Mutations in a minibinder against a Parcubacteria UPF0102 protein

Target, UPF0102 protein UT91_C0001G0083 from the Parcubacteria group: MLGQNKKIGKWGEQLAKDFLIKAGYQVIADNWTRKIGEIDLVAIKDNDIVFVEVKTRSTPFCGWGEEAVNHAKKKKISLLIDRYLLEEKKYQDFFPRFDIIIVELISLTPKFIHYENVLLT

Starting minibinder, 69 residues: DPADRIREVFGSDTIYIRDPKGDIAEAFSDAMRLLREVLNPDLADIFEYVEDIDFERLDDGSVLVEIEV

Predicted structure:
Amino acid sequence: MLGQNKKIGKWGEQLAKDFLIKAGYQVIADNWTRKIGEIDLVAIKDNDIVFVEVKTRSTPFCGWGEEAVNHAKKKKISLLIDRYLLEEKKYQDFFPRFDIIIVELISLTPKFIHYENVLLT
Amino acid sequence: DPADRIREVFGSDTIYIRDPKGDIAEAFSDAMRLLREVLNPDLADIFEYVEDIDFERLDDGSVLVEIEV
């Protein structure tokens, strides 16, 4: 749980980054951290700027759907998105979007579940 | 002992795998497959024996995978 969950999460984030690149995204930031929290990945594709939460599971029983991002976490993410766009003015004309990527490390081949345009409200 | 077995097969506690295509998911999968072949563990046990995995994209576009056990 302690060190192992951190290691597995690190591996999951690297895998999700590569997944996005292969899907035609340009990853422009990872582990973007401020006092109020962290954004795992920031990517662009077309006119969208996509803020990504990566959740990694190494067991099949980890029901990640509804548990992936709760209301309090969604509020933090919304604030972090606003902060990012304030700081990175060159992306202010992009359409912001929030995505969740589930990385499954249950089999030899990583599997990805990509939830696009998750509502933060 | 999994560390002794890895030391016997690879001559080190650290395994290096290079993926010339630069596909990190493929490199990860190949690393897990190799570890399973060497250690014959259930998949759940593999992560208990792995201390860290690092990926480094090299100048030629390939990916170097470093596995510490």

The site combines a helical stretch of the target, bearing Lys7, Lys10, Trp11, Gln14, Leu15, Asp18 and Lys22, with a largely nonpolar loop from Leu105 to Pro110. The binder meets it mainly through helix 2, helix 3 and strand 2. All complexes are modelled, so every outcome is a prediction rather than a measurement.

Each variant is made from the running best and compared with it. Mutated residues always belong to the binder, and their contact partners to the target.

1. I24R/A25F/F55R replaces Ile24, which rests against target Asp18 and hydrogen-bonds to it through the backbone, and Ala25 and Phe55, which only graze the target. Predicted affinity decreases sharply. No reliable binding arrangement emerges. Placing charges at two nonpolar positions may be responsible, as may crowding at position 25.

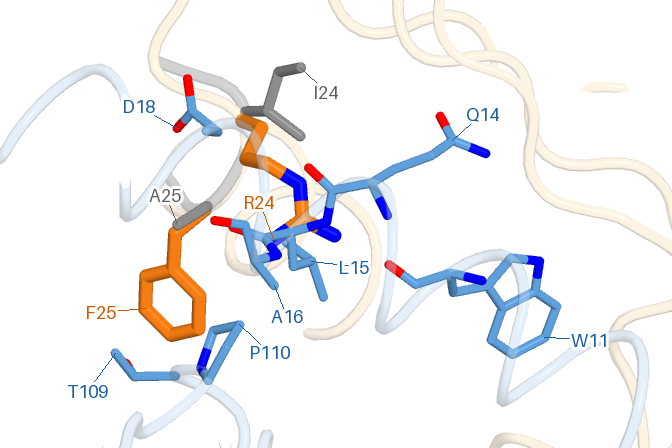
I24R and A25F are overlaid on the earlier pose near target Leu15, Asp18 and Pro110, with old side chains gray, new ones orange and target residues blue. Dashes in these pictures mark polar contacts in a single prediction; only those that persist from model to model count as bonds in the text.

2. F28W enlarges a helix 2 ring nestled among target Trp11, Leu15, Leu105 and Pro110. The modelled interaction is about as strong as before, and Phe28 stays. Tryptophan keeps the same partners, while binder Met32 replaces Arg33 against target Leu108. This nonpolar patch apparently accepts either ring.

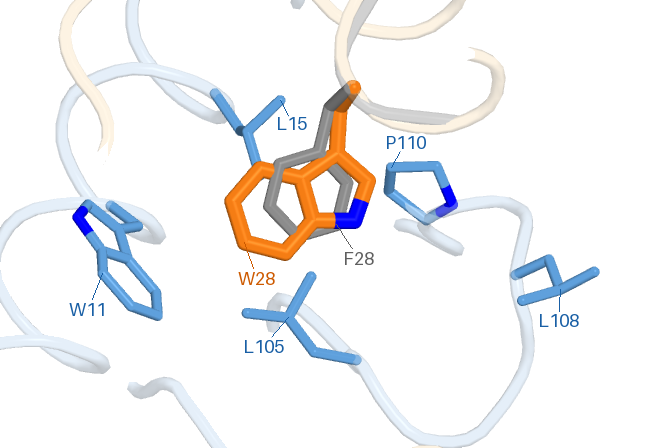
F28W is shown among target Trp11, Leu15, Leu105 and Pro110.

3. F55N alters a strand 2 residue in light contact with target Gln14. The modelled interface deteriorates severely, and the binder cannot be placed with confidence. So small a contact hardly explains this; the ring may instead support the binder's own fold, which would also fit variant 1.

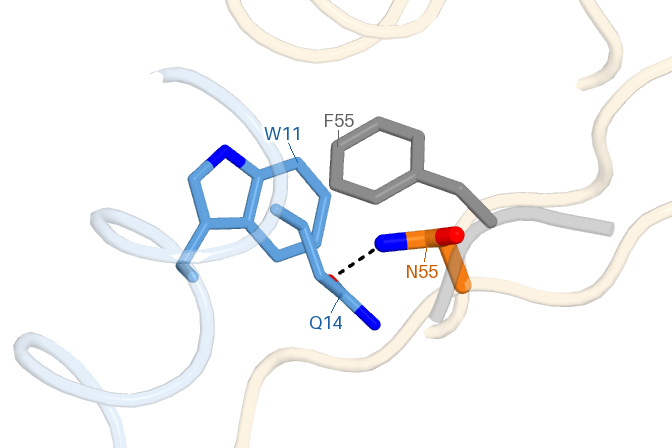
F55N appears beside target Trp11 and Gln14.

4. D19T/D54S/V65T changes Asp54, which forms a salt bridge with target Lys10, and two residues without lasting target contact. Predicted affinity is essentially unchanged, and the mutations are set aside. Ser54 loses the bridge, while binder Ala25 gains contact with target Pro110. The bridge seems dispensable, although compensation is possible.

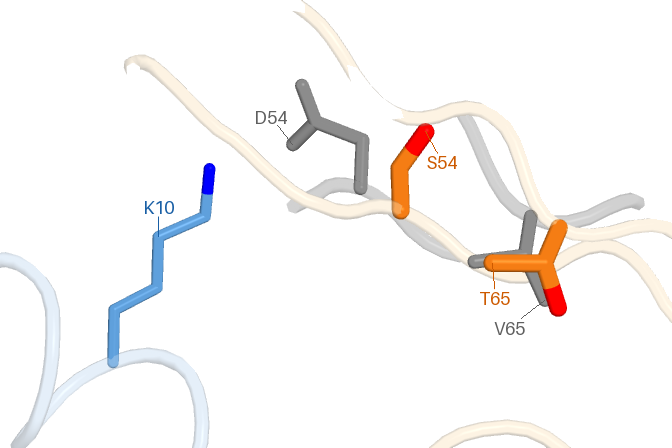
D54S and V65T are drawn with target Lys10.

5. I24F/F47L mutates Ile24, beside target Asp18, and Phe47, which touches Trp11, Ser58 and Leu105. The modelled interface improves, and this becomes the running best. Phe24 keeps the Asp18 contacts, while Leu47 retains only Trp11. Binder Gly22 and Ile53 gain backbone hydrogen bonds to target Lys22 and Gln14, respectively, and binder Ala25 meets target Pro110. Binder Asp23 loses its salt bridge to Lys22, and Arg33 its packing against Leu108. Redistributing bulk may seat the binder better, but neither mutation can be credited alone.

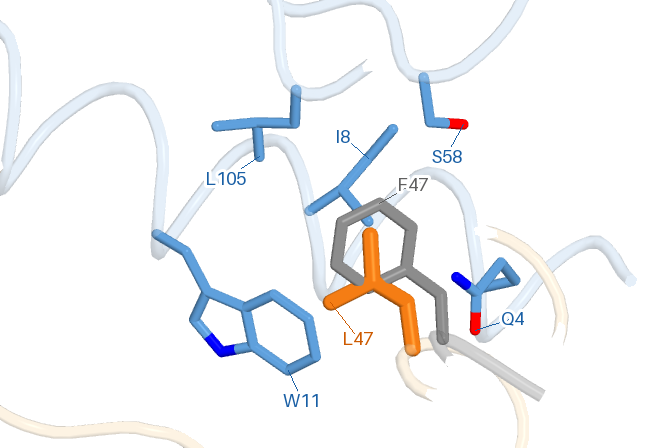
F47L is shown with target Trp11, Ser58 and Leu105.

6. R36E reverses the charge of a helix 2 residue lying against target Leu108. Predicted binding hardly changes, so Arg36 remains. Glutamate only brushes the leucine, and binder Asp23 now touches target Lys22. The arginine contact probably contributes little.

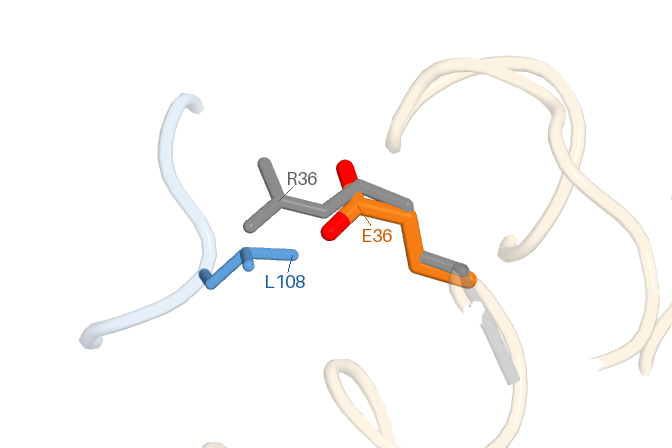
R36E appears next to target Leu108.

7. L43M lengthens a helix 3 side chain that contacts target Ile106, Ser107 and Leu108. The modelled interaction holds steady, and Leu43 is retained. Methionine reaches the same loop residues, suggesting that either nonpolar chain can cover them.

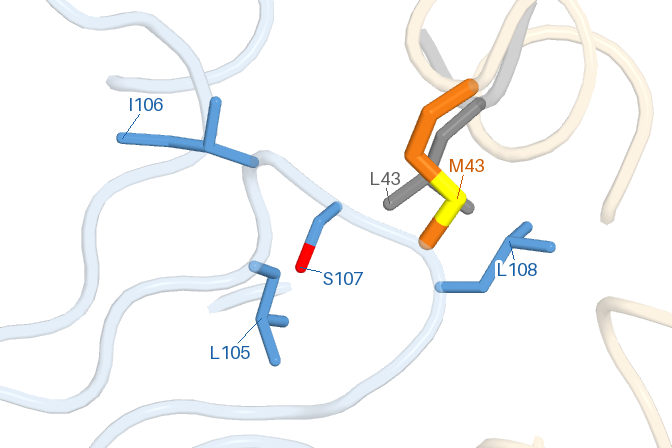
L43M is drawn against target Leu105, Ile106, Ser107 and Leu108.

8. F24P/S29A/R36L changes helix 2, where Phe24 contacts target Asp18, Ser29 hydrogen-bonds to Thr109 and the Leu108 backbone, and Arg36 touches Leu108. The combination is predicted to impair binding greatly. No dependable pose results. Proline is a plausible cause, since it lacks the amide hydrogen needed for the backbone bond to Asp18, but its effect is not isolated.

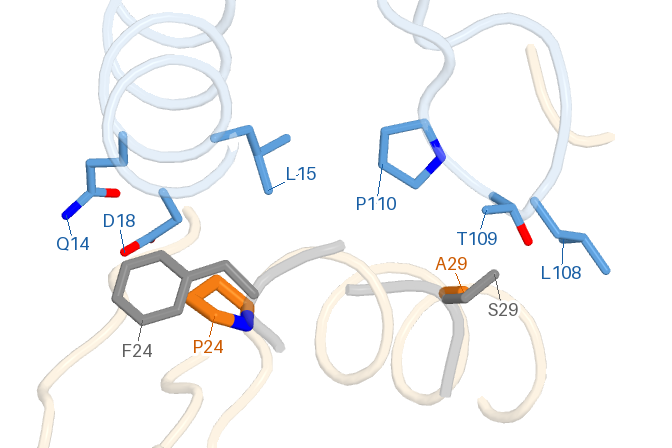
F24P and S29A are shown with target Asp18, Leu108 and Thr109.

9. F24N puts a small polar amide in place of the ring lying on target Asp18. The modelled interaction gets much weaker. Asn24 preserves both the packing and the backbone hydrogen bond, so the contacts leave the result unexplained. A large nonpolar surface may matter here.

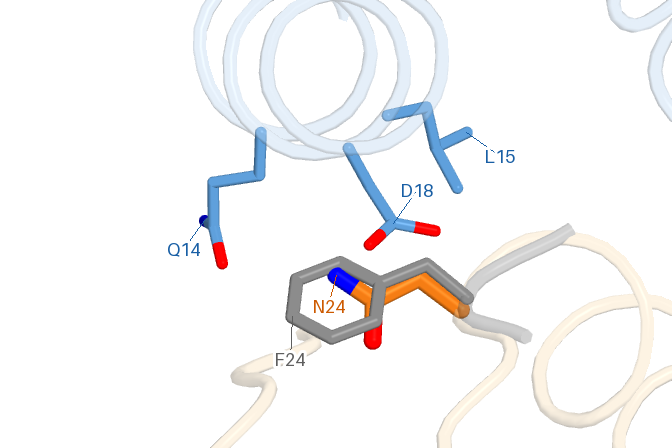
F24N appears with target Gln14, Leu15 and Asp18.

10. D23Y replaces a loop aspartate that sits near the like charge of target Asp18. Predicted affinity decreases steeply, and the binder's placement becomes uncertain. Any relief of repulsion is apparently outweighed, perhaps because tyrosine is too bulky for the entry to helix 2.

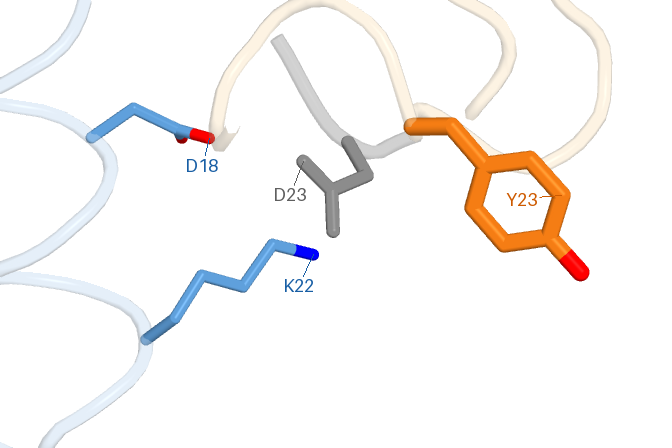
D23Y is overlaid on the earlier pose beside target Asp18 and Lys22.

11. D23S/S29A/D45E alters that same aspartate, the serine bonded to target Leu108 and Thr109, and Asp45, which has no lasting target contact. Predicted affinity increases, and all three mutations enter the running best. Ser23 lies against Lys22, Ala29 rests on Thr109, and Glu45 stays clear. Binder Glu48 gains a backbone hydrogen bond to target Lys7. Serine may remove repulsion without tyrosine's bulk, and alanine favors helices, though their shares are unknown. S29A now looks an unlikely explanation for variant 8.

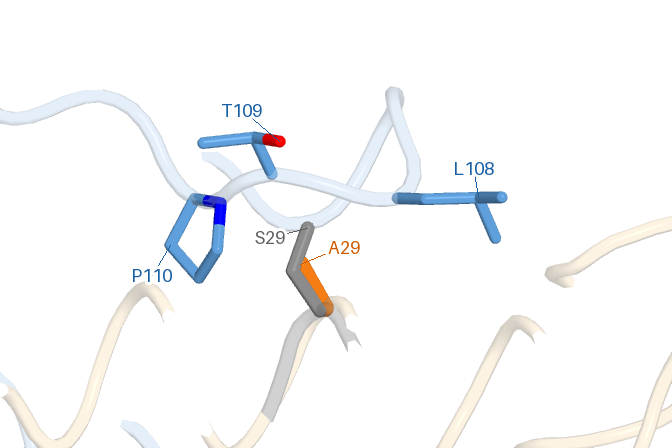
S29A is shown beside target Leu108, Thr109 and Pro110.

12. E51A trims a strand 2 residue that skims target Lys7 and Trp11. The modelled interface is comparable, and Glu51 stays. Alanine makes the same faint contacts, and binder Leu47 adds a backbone bond to Lys7. The carboxylate appears unimportant.

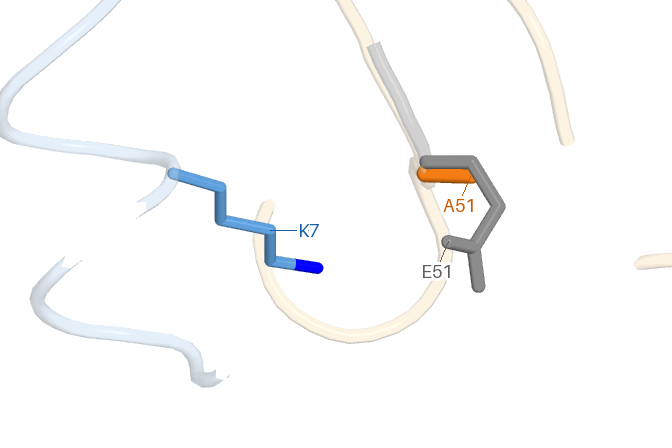
E51A is drawn with target Lys7.

13. V50Q changes a loop valine that leans on target Trp11 and hydrogen-bonds through its backbone to Lys7. A large decrease in predicted affinity follows, with no well-defined complex. A polar amide probably suits this spot against the indole ring poorly.

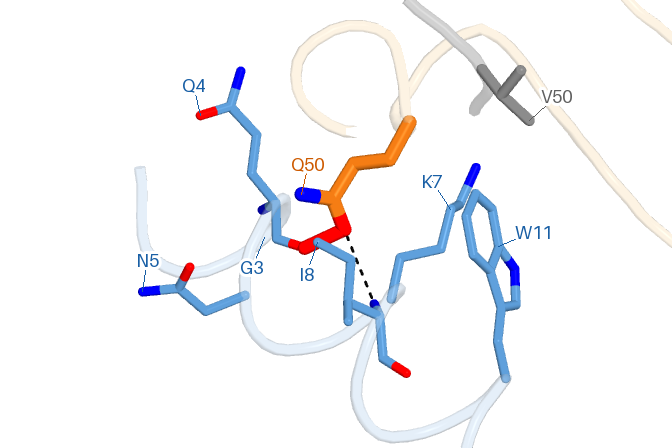
V50Q appears among target Gln4, Lys7, Ile8 and Trp11.

14. R33K/V50A shortens the same valine and replaces Arg33, which scarcely reaches target Leu108. The modelled interaction gets weaker. Lys33 remains peripheral, and Ala50 keeps the valine's partners. Binder Glu48 loses its backbone bond to target Lys7, while binder Leu47 gains one to target Gln4. Thinner coverage of Trp11 is a likely cause, though R33K may contribute.

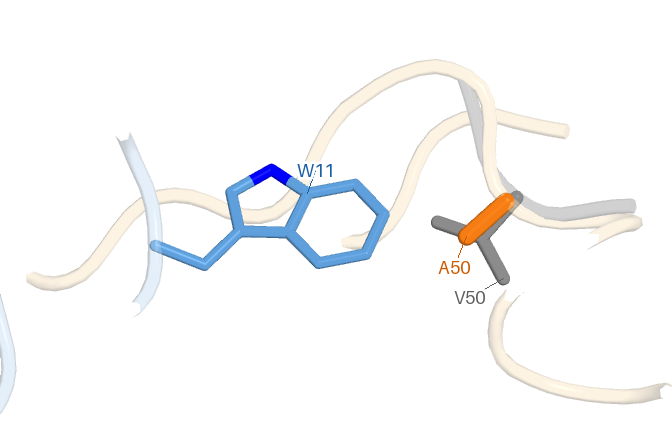
V50A is shown against target Trp11.

15. D52Q neutralizes an aspartate that forms a salt bridge with target Lys10 and a hydrogen bond with Trp11. Predicted affinity stays about level, and Asp52 is kept. Gln52 only grazes Trp11, and binder Asp54 also loses its Lys10 bridge, while binder Leu47 gains a backbone bond to target Lys7. Charge pairing with Lys10 again seems to add little.

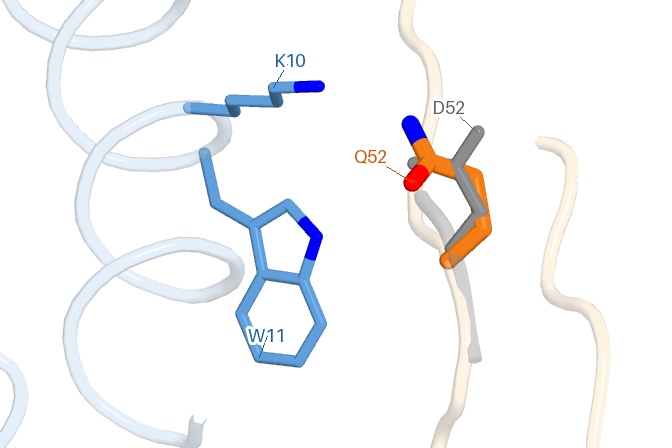
D52Q is drawn beside target Lys10 and Trp11.

16. D54Y exchanges the other partner of target Lys10 for an aromatic residue. The modelled interface deteriorates. Tyr54 finds no stable contact, and backbone bonds disappear from binder Glu48 to target Lys7 and from binder Ile53 and Phe55 to target Gln14. Since serine is tolerated here in variant 4, disturbed strand seating is a likelier cause than the missing salt bridge.

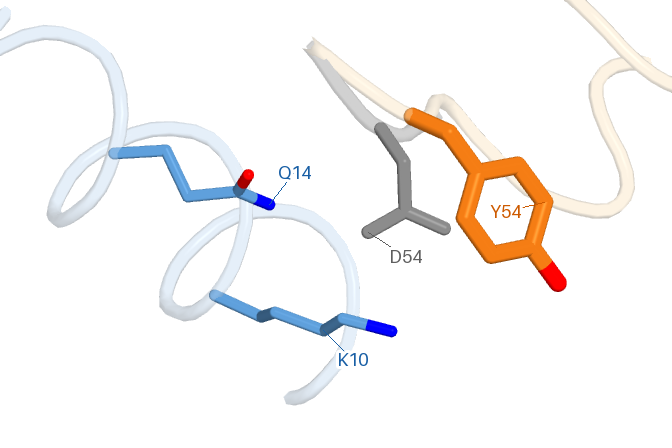
D54Y appears with target Lys10 and Gln14.

17. F24L/V50M substitutes other nonpolar residues for the ring on target Asp18 and the valine on Trp11. The pair is predicted to impair binding. Both positions keep their partners, but binder Phe55 loses its backbone bond to target Gln14. Shape probably matters as well as hydrophobicity, at one position or both.

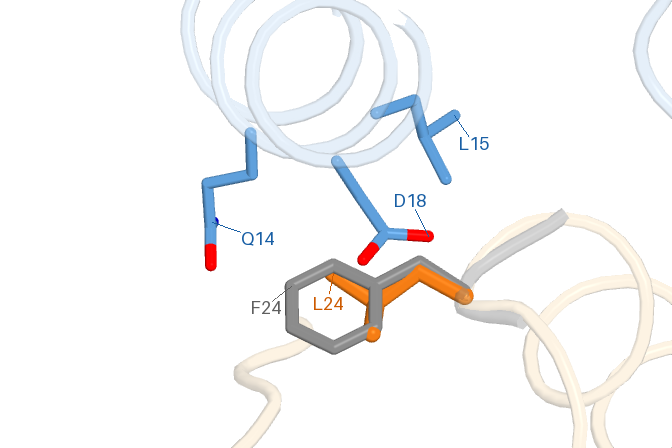
F24L is shown near target Gln14, Leu15 and Asp18.

18. P41A replaces a loop proline that has no persistent target contact. The modelled interaction gets stronger, and the mutation joins the running best. Ala41 has no such contact either, so the interface offers no explanation. A less constrained loop might let helix 3 settle more favorably.

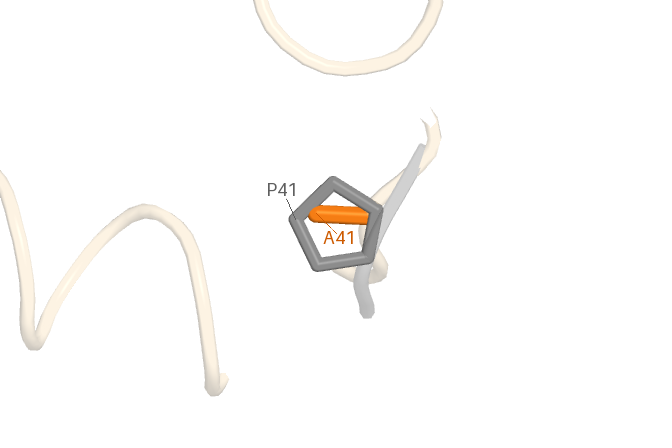
P41A is shown with no target residue close enough to draw.

19. N40G/A44Q/D59P changes two loop residues and Ala44 in helix 3, none in steady contact with the target. Predicted binding is much the same, and the mutations are not carried forward. Gln44 hydrogen-bonds to the backbone of target Ser58, a gain perhaps offset by lost hydration or by the loop changes.

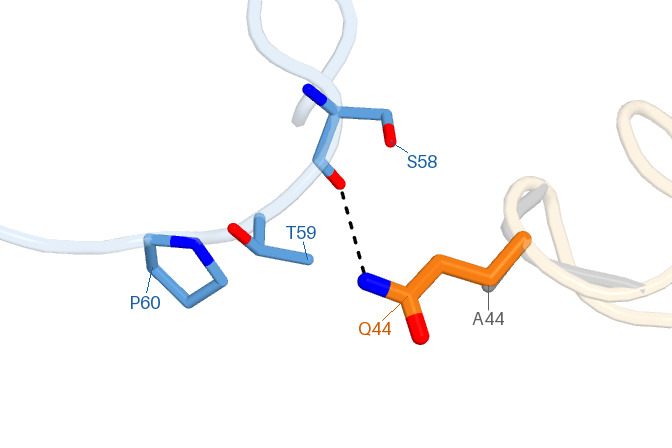
A44Q appears beside target Ser58, Thr59 and Pro60.

The best design overall is variant 18, which carries D23S/I24F/S29A/P41A/D45E/F47L and has a modelled interface far better than that of the start.

Its sequence is: DPADRIREVFGSDTIYIRDPKGSFAEAFADAMRLLREVLNADLAEILEYVEDIDFERLDDGSVLVEIEV

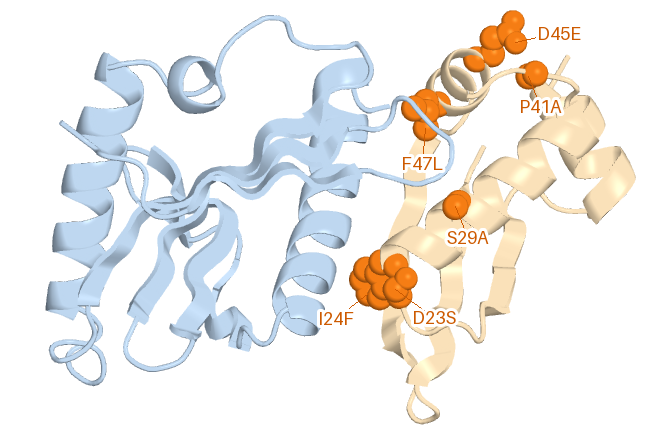
The final complex shows the target in pale blue and the binder in pale orange, with side chains that differ from the start as orange spheres.

The predictions favor a binder that covers the target's nonpolar surface with well-fitted side chains. That means an aromatic residue at binder position 28 against target Leu15, Leu105 and Pro110, and leucine or methionine at 43 against target Ile106 to Leu108. Binder Leu47, Val50 and Ile53 surround target Trp11, with valine faring best of the residues tried at 50. The favored design also has phenylalanine at 24 and 55, a small neutral residue at 23, and alanine at 25, 29 and, away from the interface, 41.

Backbone hydrogen bonds to target Lys7, Gln14, Asp18 and Lys22 frame this packing, whereas salt bridges to target Lys10 appear optional. The predictions argue against polar replacements at binder positions 24, 50 and 55, against tyrosine at 23 or 54 and, less directly, against proline at 24.